Engineer: The target is RsfS, a ribosomal silencing factor from Eubacteriales. Its sequence is: MSENKYLRTIVKALDDKKGNDIRVIRISEISSMCDYLVIADGSNRNQVQAMCNNVEHAMREAGAEMKNREGYANGGWILLDYYDIIIHVFSEKERSFYDLDNIWRDGELLRLGEY

Our starting design is a 66-residue minibinder: SEELKELEERLKFLKELLEGSEDMYNFGIEQGMNPEIKKPVKFFKFLIEDIKEEIKEVEEEIKELQ

Structure prediction before any mutation:
Amino acid sequence: MSENKYLRTIVKALDDKKGNDIRVIRISEISSMCDYLVIADGSNRNQVQAMCNNVEHAMREAGAEMKNREGYANGGWILLDYYDIIIHVFSEKERSFYDLDNIWRDGELLRLGEY
Amino acid sequence: SEELKELEERLKFLKELLEGSEDMYNFGIEQGMNPEIKKPVKFFKFLIEDIKEEIKEVEEEIKELQ
């Protein structure tokens, strides 16, 4: 196990709620804010909430303590802070006018199986 | 050289990450978020600053090899 042990738990929890375009980016060599950035989007605000709630549930069962949860009004963009891992989940519906679908597509992604 | 190739690949990655981070930040600003108050937008504000510093460092390393 060469990466943070919670990454697989987070990705599975997001995917179980049909999260779109789930990305894990190691940023520890770039920023001291955290070691990993996780980004995902849901089709609407209700799905974003369900994805975040499922992450919180799965992480609590795995013994992880959440530092903070912050959302923008109406729940269209939520930050989940787990100290070394910062998770951003946002609604694709709010992005439909801005062509944000390709954000992070070519970033340094952890390959499936590296976490 | 392999060292130069690795640095150039890292620079490409950093520039793409910067662009994505700027898009997220600008999206938040266009929605009327205040980056000094809303943590999701504030996170990208700080990440952008860190990425720019790293790009500068990598560019210096590339210059030293040329």
């Amino acid at each position: 196990m060469s990466e943070n042990k919670y990454l697989r738990t987070i990705v599975k929890a997001l995917d179980d709620k049909k999260g779109n375009d789930i990305r894990v980016i190691r940023i520890s060599e770039i920023s001291s804010m955290c070691d990993y950035l996780v980004i995902a989007d849901g089709s609407n605000r209700n799905q974003v909430q369900a994805m975040c709630n499922n992450v919180e549930h799965a992480m609590r069962e795995a013994g992880a303590e959440m530092k903070n949860r912050e959302g923008y009004a109406n729940g269209g963009w939520i930050l989940l802070d787990y100290y070394d891992i910062i998770i951003h989940v946002f609604s694709e519906k709010e992005r439909s006018f801005y062509d944000l679908d390709n954000i992070w597509r070519d970033g340094e992604l952890l390959r499936l199986g590296e976490y | 050289s392999e060292e130069l190739k690795e640095l150039e690949e890292r620079l490409k990655f950093l520039k793409e990450l910067l662009e994505g981070s700027e898009d997220m930040y600008n999206f938040g600003i266009e929605q009327g978020m205040n980056p000094e108050i809303k943590k999701p937008v504030k996170f990208f504000k700080f990440l952008i600053e860190d990425i720019k510093e790293e790009i500068k460092e990598v560019e210096e390393e590339i210059k030293e090899l040329q």

Where does it sit?

Analyst: Its two helices lie across the target's strands, around Trp77 and His88, and the loop containing Ile30 and Met33. Every structure and binding outcome we discuss is a computational prediction, not a measurement.

Engineer: The first candidate changes Phe27 to Lys and Lys39 to Ile. Phe27 touches the target's Trp77, Glu94 and Tyr98; Lys39 forms a salt bridge with its Glu70.

Analyst: It is predicted to bind much more weakly, with no reliable placement. Losing the ring's packing or the salt bridge could be responsible.

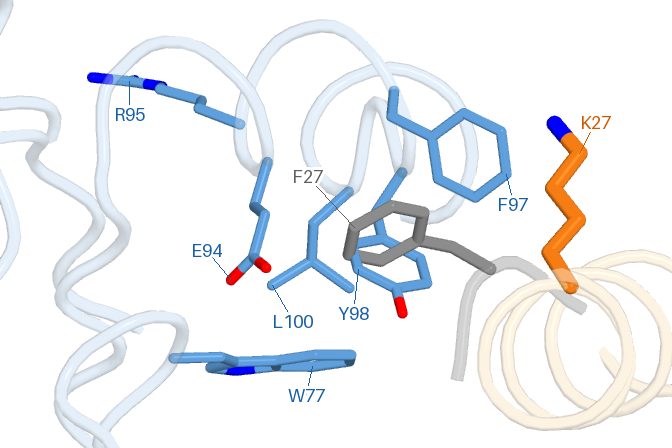
Phe27 to Lys near the target's Trp77, Glu94 and Tyr98, with old side chains gray, new ones orange and target residues blue. Dashes in these pictures mark polar contacts in a single prediction; the text follows the consensus of the predictions, so the two can differ.

Engineer: What about Gln31 to Arg? Gln31 has no consistent target contact.

Analyst: Predicted binding is far weaker, and the pose is uncertain. The contacts don't explain why.

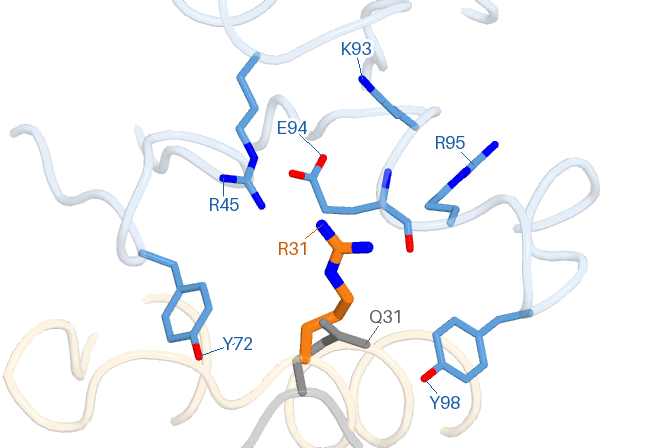
Gln31 to Arg near the target's Tyr72, Glu94 and Arg95.

Engineer: And Leu47 to Arg with Asp50 to Glu? Leu47 rests on the target's Met33, while Asp50 touches its Ile30 and hydrogen-bonds to its Ser31.

Analyst: This is predicted to bind much more weakly, without a dependable pose. Arginine's charge may suit that greasy loop poorly.

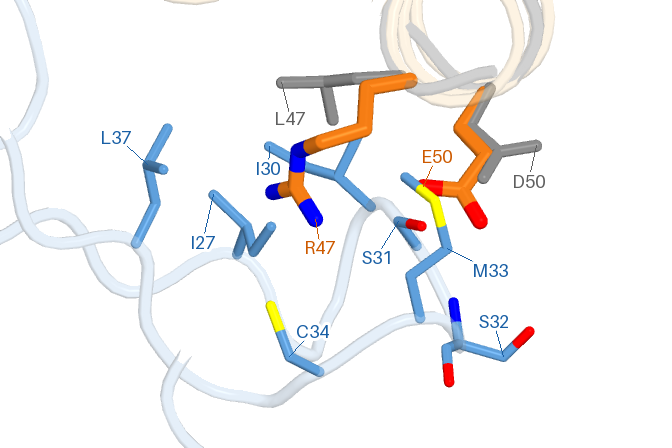
Leu47 to Arg and Asp50 to Glu near the target's Ile30, Ser31 and Met33.

Engineer: Next come Glu30 to Ile, Phe43 to Leu and Phe44 to Leu. Glu30 grazes the target's Tyr98. Phe43 nestles among its Met33, Cys34, Leu37, Ile86 and His88, and Phe44 meets its Trp77 and His88.

Analyst: The candidate is predicted to bind far more weakly and finds no clear position. Leucines may underfill the space those rings occupy.

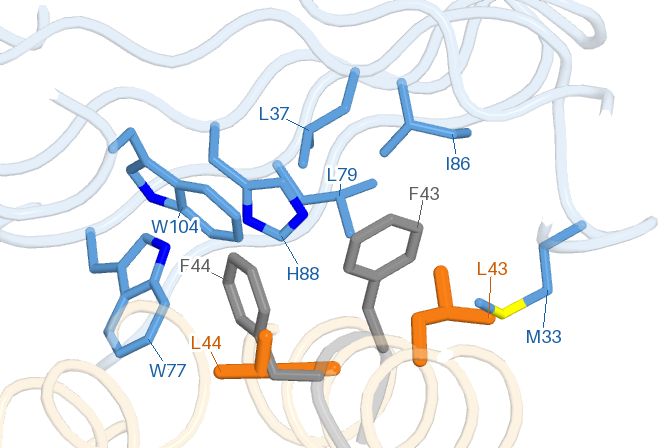
Phe43 to Leu and Phe44 to Leu near the target's Leu37, Trp77 and His88.

Engineer: Suppose we change Phe13 to Glu, where it touches the target's Ile30 and Glu108, and Phe43 to Asn in that same pocket?

Analyst: Binding is predicted to be much weaker, with no trustworthy pose. Both substitutions put polar groups against hydrophobic surface, so either could be costly.

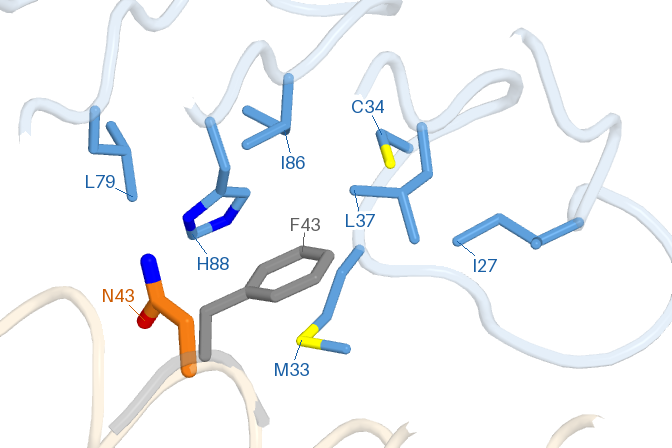
Phe43 to Asn near the target's Met33, Leu37 and Ile86.

Engineer: How about Glu16 to Ser and Lys38 to Gln? Glu16 lies near the target's similarly charged Asp106, and Lys38 leans on its Tyr72.

Analyst: The pair is predicted to bind more tightly, making this the working design. Ser16 touches the target's Ile103, Gln38 has no regular partner, and the binder's Phe44 reaches the target's Leu37. Relieving charge repulsion plausibly helps, though neither substitution is isolated.

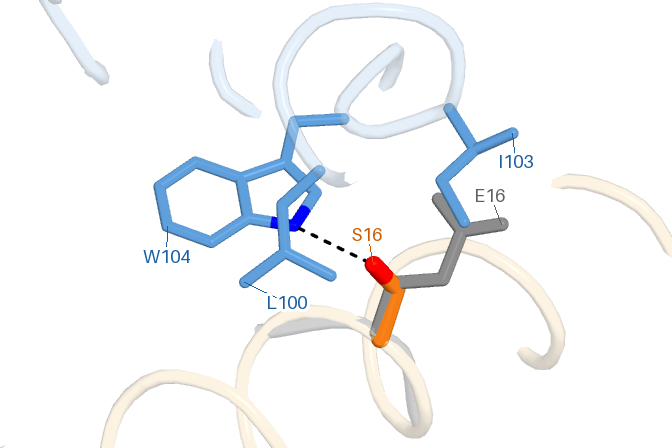
Glu16 to Ser near the target's Leu100, Ile103 and Trp104.

Engineer: On that design, what does Phe27 to Leu do? The ring now contacts the target's Trp77 and Glu94.

Analyst: It is predicted to bind more tightly, so we carry Leu27 forward. Leucine keeps the same partners; perhaps a smaller hydrophobic group fits between them more comfortably.

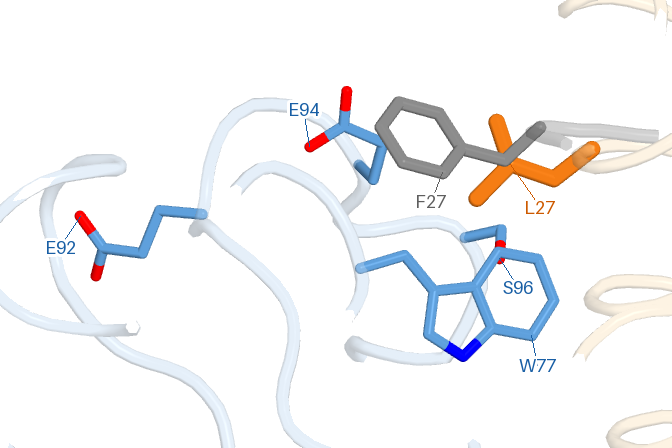
Phe27 to Leu near the target's Trp77 and Glu94.

Engineer: Now take Phe46 to Ile, Ile51 to Thr and Glu54 to Val. Phe46 touches the target's Met33, while Ile51 and Glu54 just brush its Ile30 and Glu29, respectively.

Analyst: Together they are predicted to bind more tightly, and all join the working design. Ile46 and Thr51 keep their predecessors' contacts, and Val54 settles against the target's Ile30. Swapping an acid near the target's Glu29 for hydrophobic packing may help, even though the binder's Leu17, Leu47 and Asp50 lose some contact.

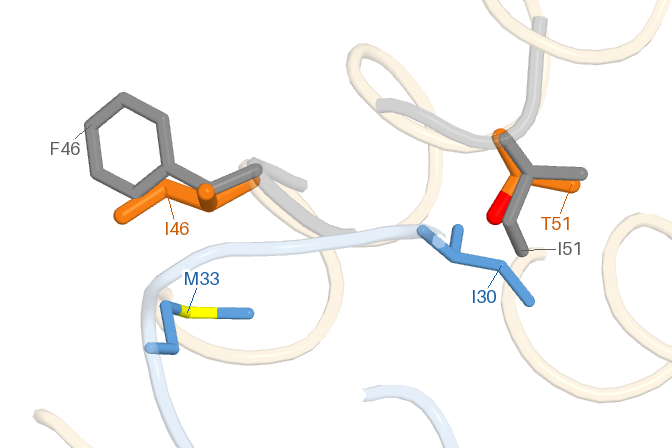
Phe46 to Ile and Ile51 to Thr near the target's Ile30 and Met33.

Engineer: What of Leu27 to Phe, Ile46 to Glu and Thr51 to Val? The outgoing residues meet the target's Trp77 and Glu94, its Met33, and, faintly, its Ile30.

Analyst: This combination is predicted to bind more weakly. Yet Phe27 adds the target's Arg95 and Tyr98, and Val51 engages its Ile30, so extra contact is no guarantee. Restoring the ring, or placing Glu46 against the target's Met33, may outweigh those gains.

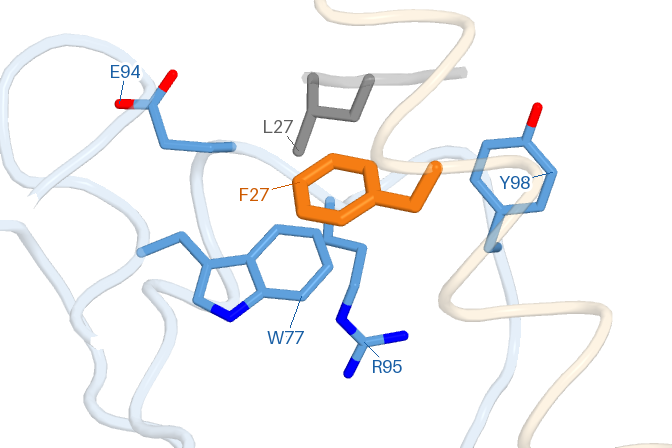
Leu27 to Phe near the target's Trp77, Glu94, Arg95 and Tyr98.

Engineer: Consider Arg10 to Phe, Lys39 to Met and Asp50 to Glu. Arg10 skims the target's Glu29, and Asp50 bonds to its Ser31. Lys39 now touches its Leu79, pairs with its Asp81 near its Lys67, and makes a backbone hydrogen bond with its Glu70.

Analyst: Predicted binding is essentially unchanged, so the working design stays. Phe10 remains peripheral, Met39 gives up the salt bridge but keeps the packing and backbone bond, and Glu50 bonds to the target's Ser31 and Ser32. That tolerance points toward Arg47 as the earlier problem, though the background differs.

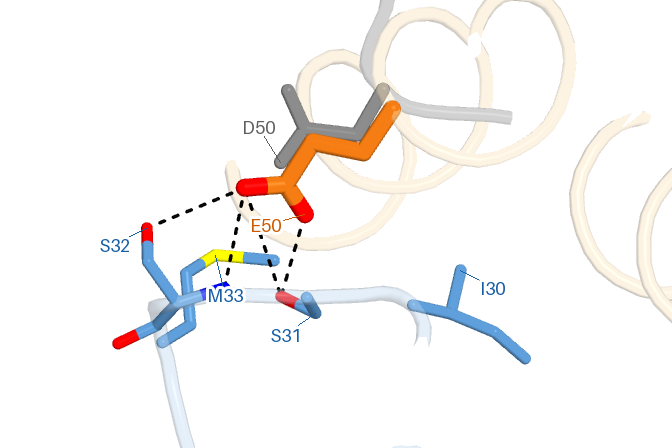
Asp50 to Glu near the target's Ser31 and Ser32.

Engineer: And Lys12 to Glu, Leu27 to Phe and Gln31 to Asn? Lys12 has no lasting contact, Leu27 meets the target's Trp77 and Glu94, and Gln31 now makes a backbone hydrogen bond with its Tyr72.

Analyst: The candidate is predicted to bind more weakly. Glu12 stays free, Phe27 keeps only the target's Trp77, and Asn31 loses the bond. This fits a preference for Leu27, although the missing bond may also matter.

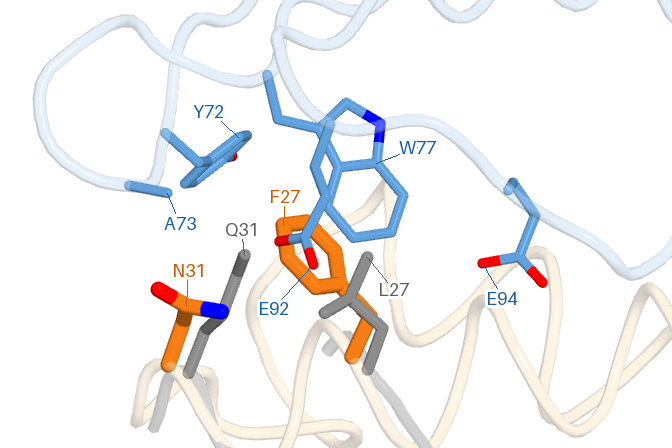
Leu27 to Phe and Gln31 to Asn near the target's Tyr72, Trp77 and Glu94.

Engineer: What happens with Leu27 to Ser, Gln38 to Met and Leu47 to Asn? Leu27 still lies against the target's Trp77, Gln38 now reaches its Tyr72, and Leu47 lightly contacts the surface around its Met33.

Analyst: It is predicted to bind far more weakly, and no convincing pose emerges. Small polar replacements for the leucines probably sacrifice hydrophobic cover.

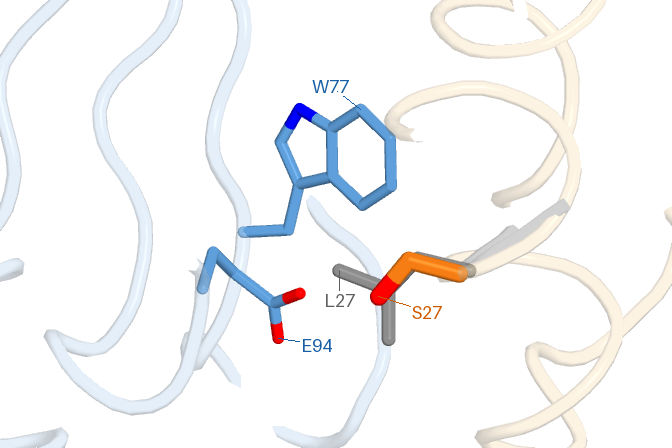
Leu27 to Ser near the target's Trp77 and Glu94.

Engineer: How do Gln31 to Met and Lys39 to Met fare, given Gln31's bond to the target's Tyr72 and Lys39's salt bridge with its Asp81?

Analyst: They are predicted to bind about as tightly, so we keep neither. Met31 contacts the target's Gly76, Trp77 and Glu94, and Met39 retains its hold on the target's Leu79 and Glu70. The new packing may offset lost contacts with the target's Tyr72.

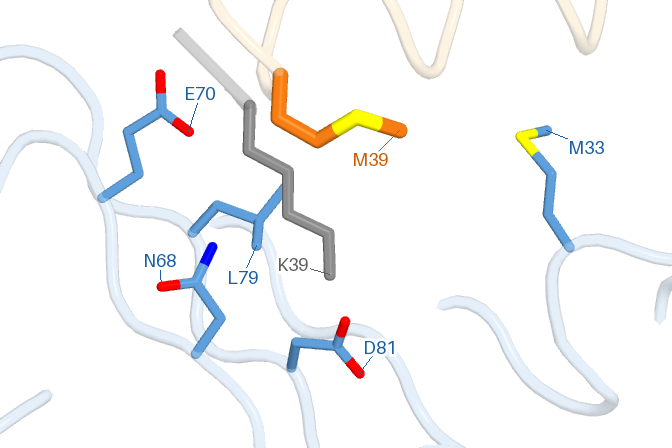
Lys39 to Met near the target's Glu70, Leu79 and Asp81.

Engineer: Then there are Phe13 to Asp, Ser16 to Thr and Asp50 to Arg. Phe13 now sits among the target's Ile25, Ile30, Leu100 and Trp104, Ser16 touches its Leu100, and Asp50 bonds to its Ser31.

Analyst: Much weaker binding is predicted, with the placement unresolved. Burying an acid in Phe13's hydrophobic pocket is a likely cause, though Thr16 and Arg50 could contribute.

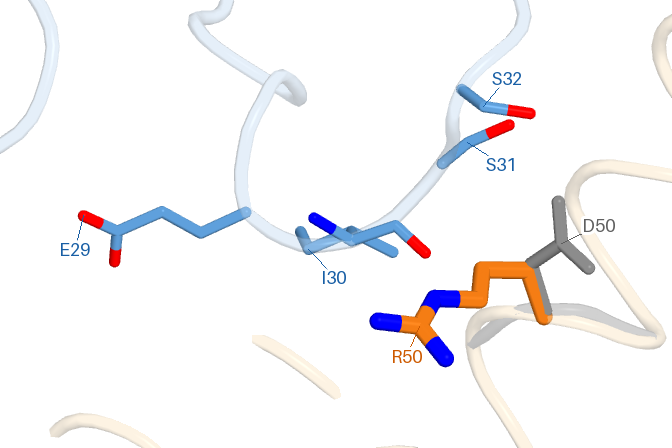
Asp50 to Arg near the target's Glu29, Ile30 and Ser31.

Engineer: What about Gln31 to Met alone, at that bond to the target's Tyr72?

Analyst: Predicted binding hardly changes, and Gln31 stays. Met31 trades the bond for contact with the target's Trp77 and Glu94, apparently an even exchange. By comparison with the double methionine candidate, Met39 looks neutral too.

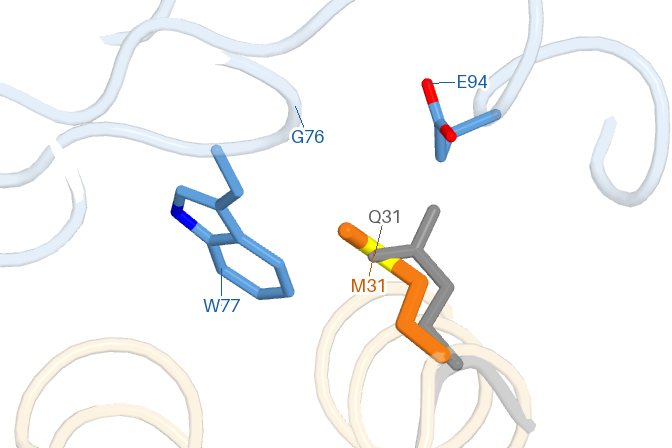
Gln31 to Met near the target's Gly76, Trp77 and Glu94.

Engineer: And Arg10 to Phe, Lys39 to Tyr and Ile46 to Leu? Arg10 grazes the target's Glu29, Lys39 engages its Glu70, Leu79 and Asp81, and Ile46 touches its Met33.

Analyst: This is predicted to bind comparably, leaving the working design unchanged. Phe10 stays marginal, Leu46 keeps the same partner, and Tyr39 lies against the target's Leu79 and Ile86, perhaps compensating for the lost polar bonds.

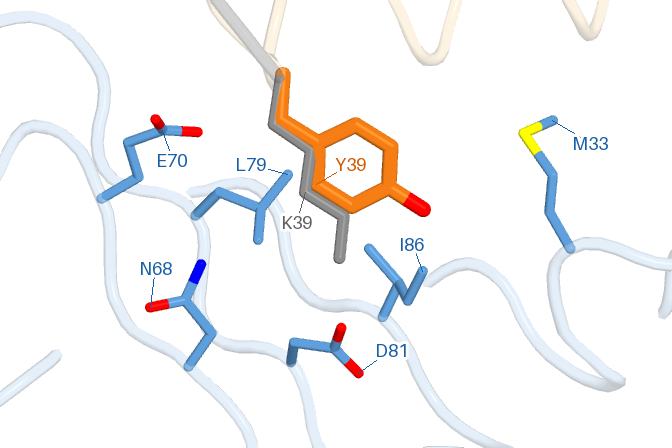
Lys39 to Tyr near the target's Leu79, Asp81 and Ile86.

Engineer: Which design comes out best overall?

Analyst: The one carrying Ser16, Leu27, Gln38, Ile46, Thr51 and Val54. It is predicted to bind far more tightly than the start, with a confidently modelled interface: SEELKELEERLKFLKSLLEGSEDMYNLGIEQGMNPEIQKPVKFFKILIEDTKEVIKEVEEEIKELQ

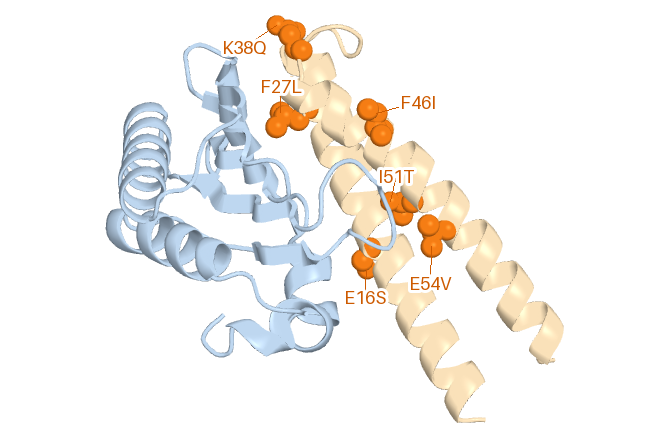
The final complex, with the target pale blue, the binder pale orange and side chains that differ from the start as orange spheres.

Engineer: So what does this target want from a binder?

Analyst: The predictions favor a hydrophobic core, with the binder's Phe13 by the target's Ile30 and Trp104, Phe43 and Phe44 around its His88, and Met24 and Leu27 against its Trp77. The evidence for those rings comes from combined substitutions, whereas leucine's advantage over phenylalanine at binder position 27 is isolated.

Around that core, they favor aliphatic side chains at binder positions 46, 47 and 54, a small neutral one at 16, and a hydrogen-bonding acid at 50 facing the target's Ser31. Binder position 39 accepts lysine, methionine or tyrosine, and 31 accepts glutamine or methionine. They argue against Arg31, against charged or small polar residues at binder positions 13, 27, 43 and 47, and more tentatively against acids near the target's Asp106 and Glu29.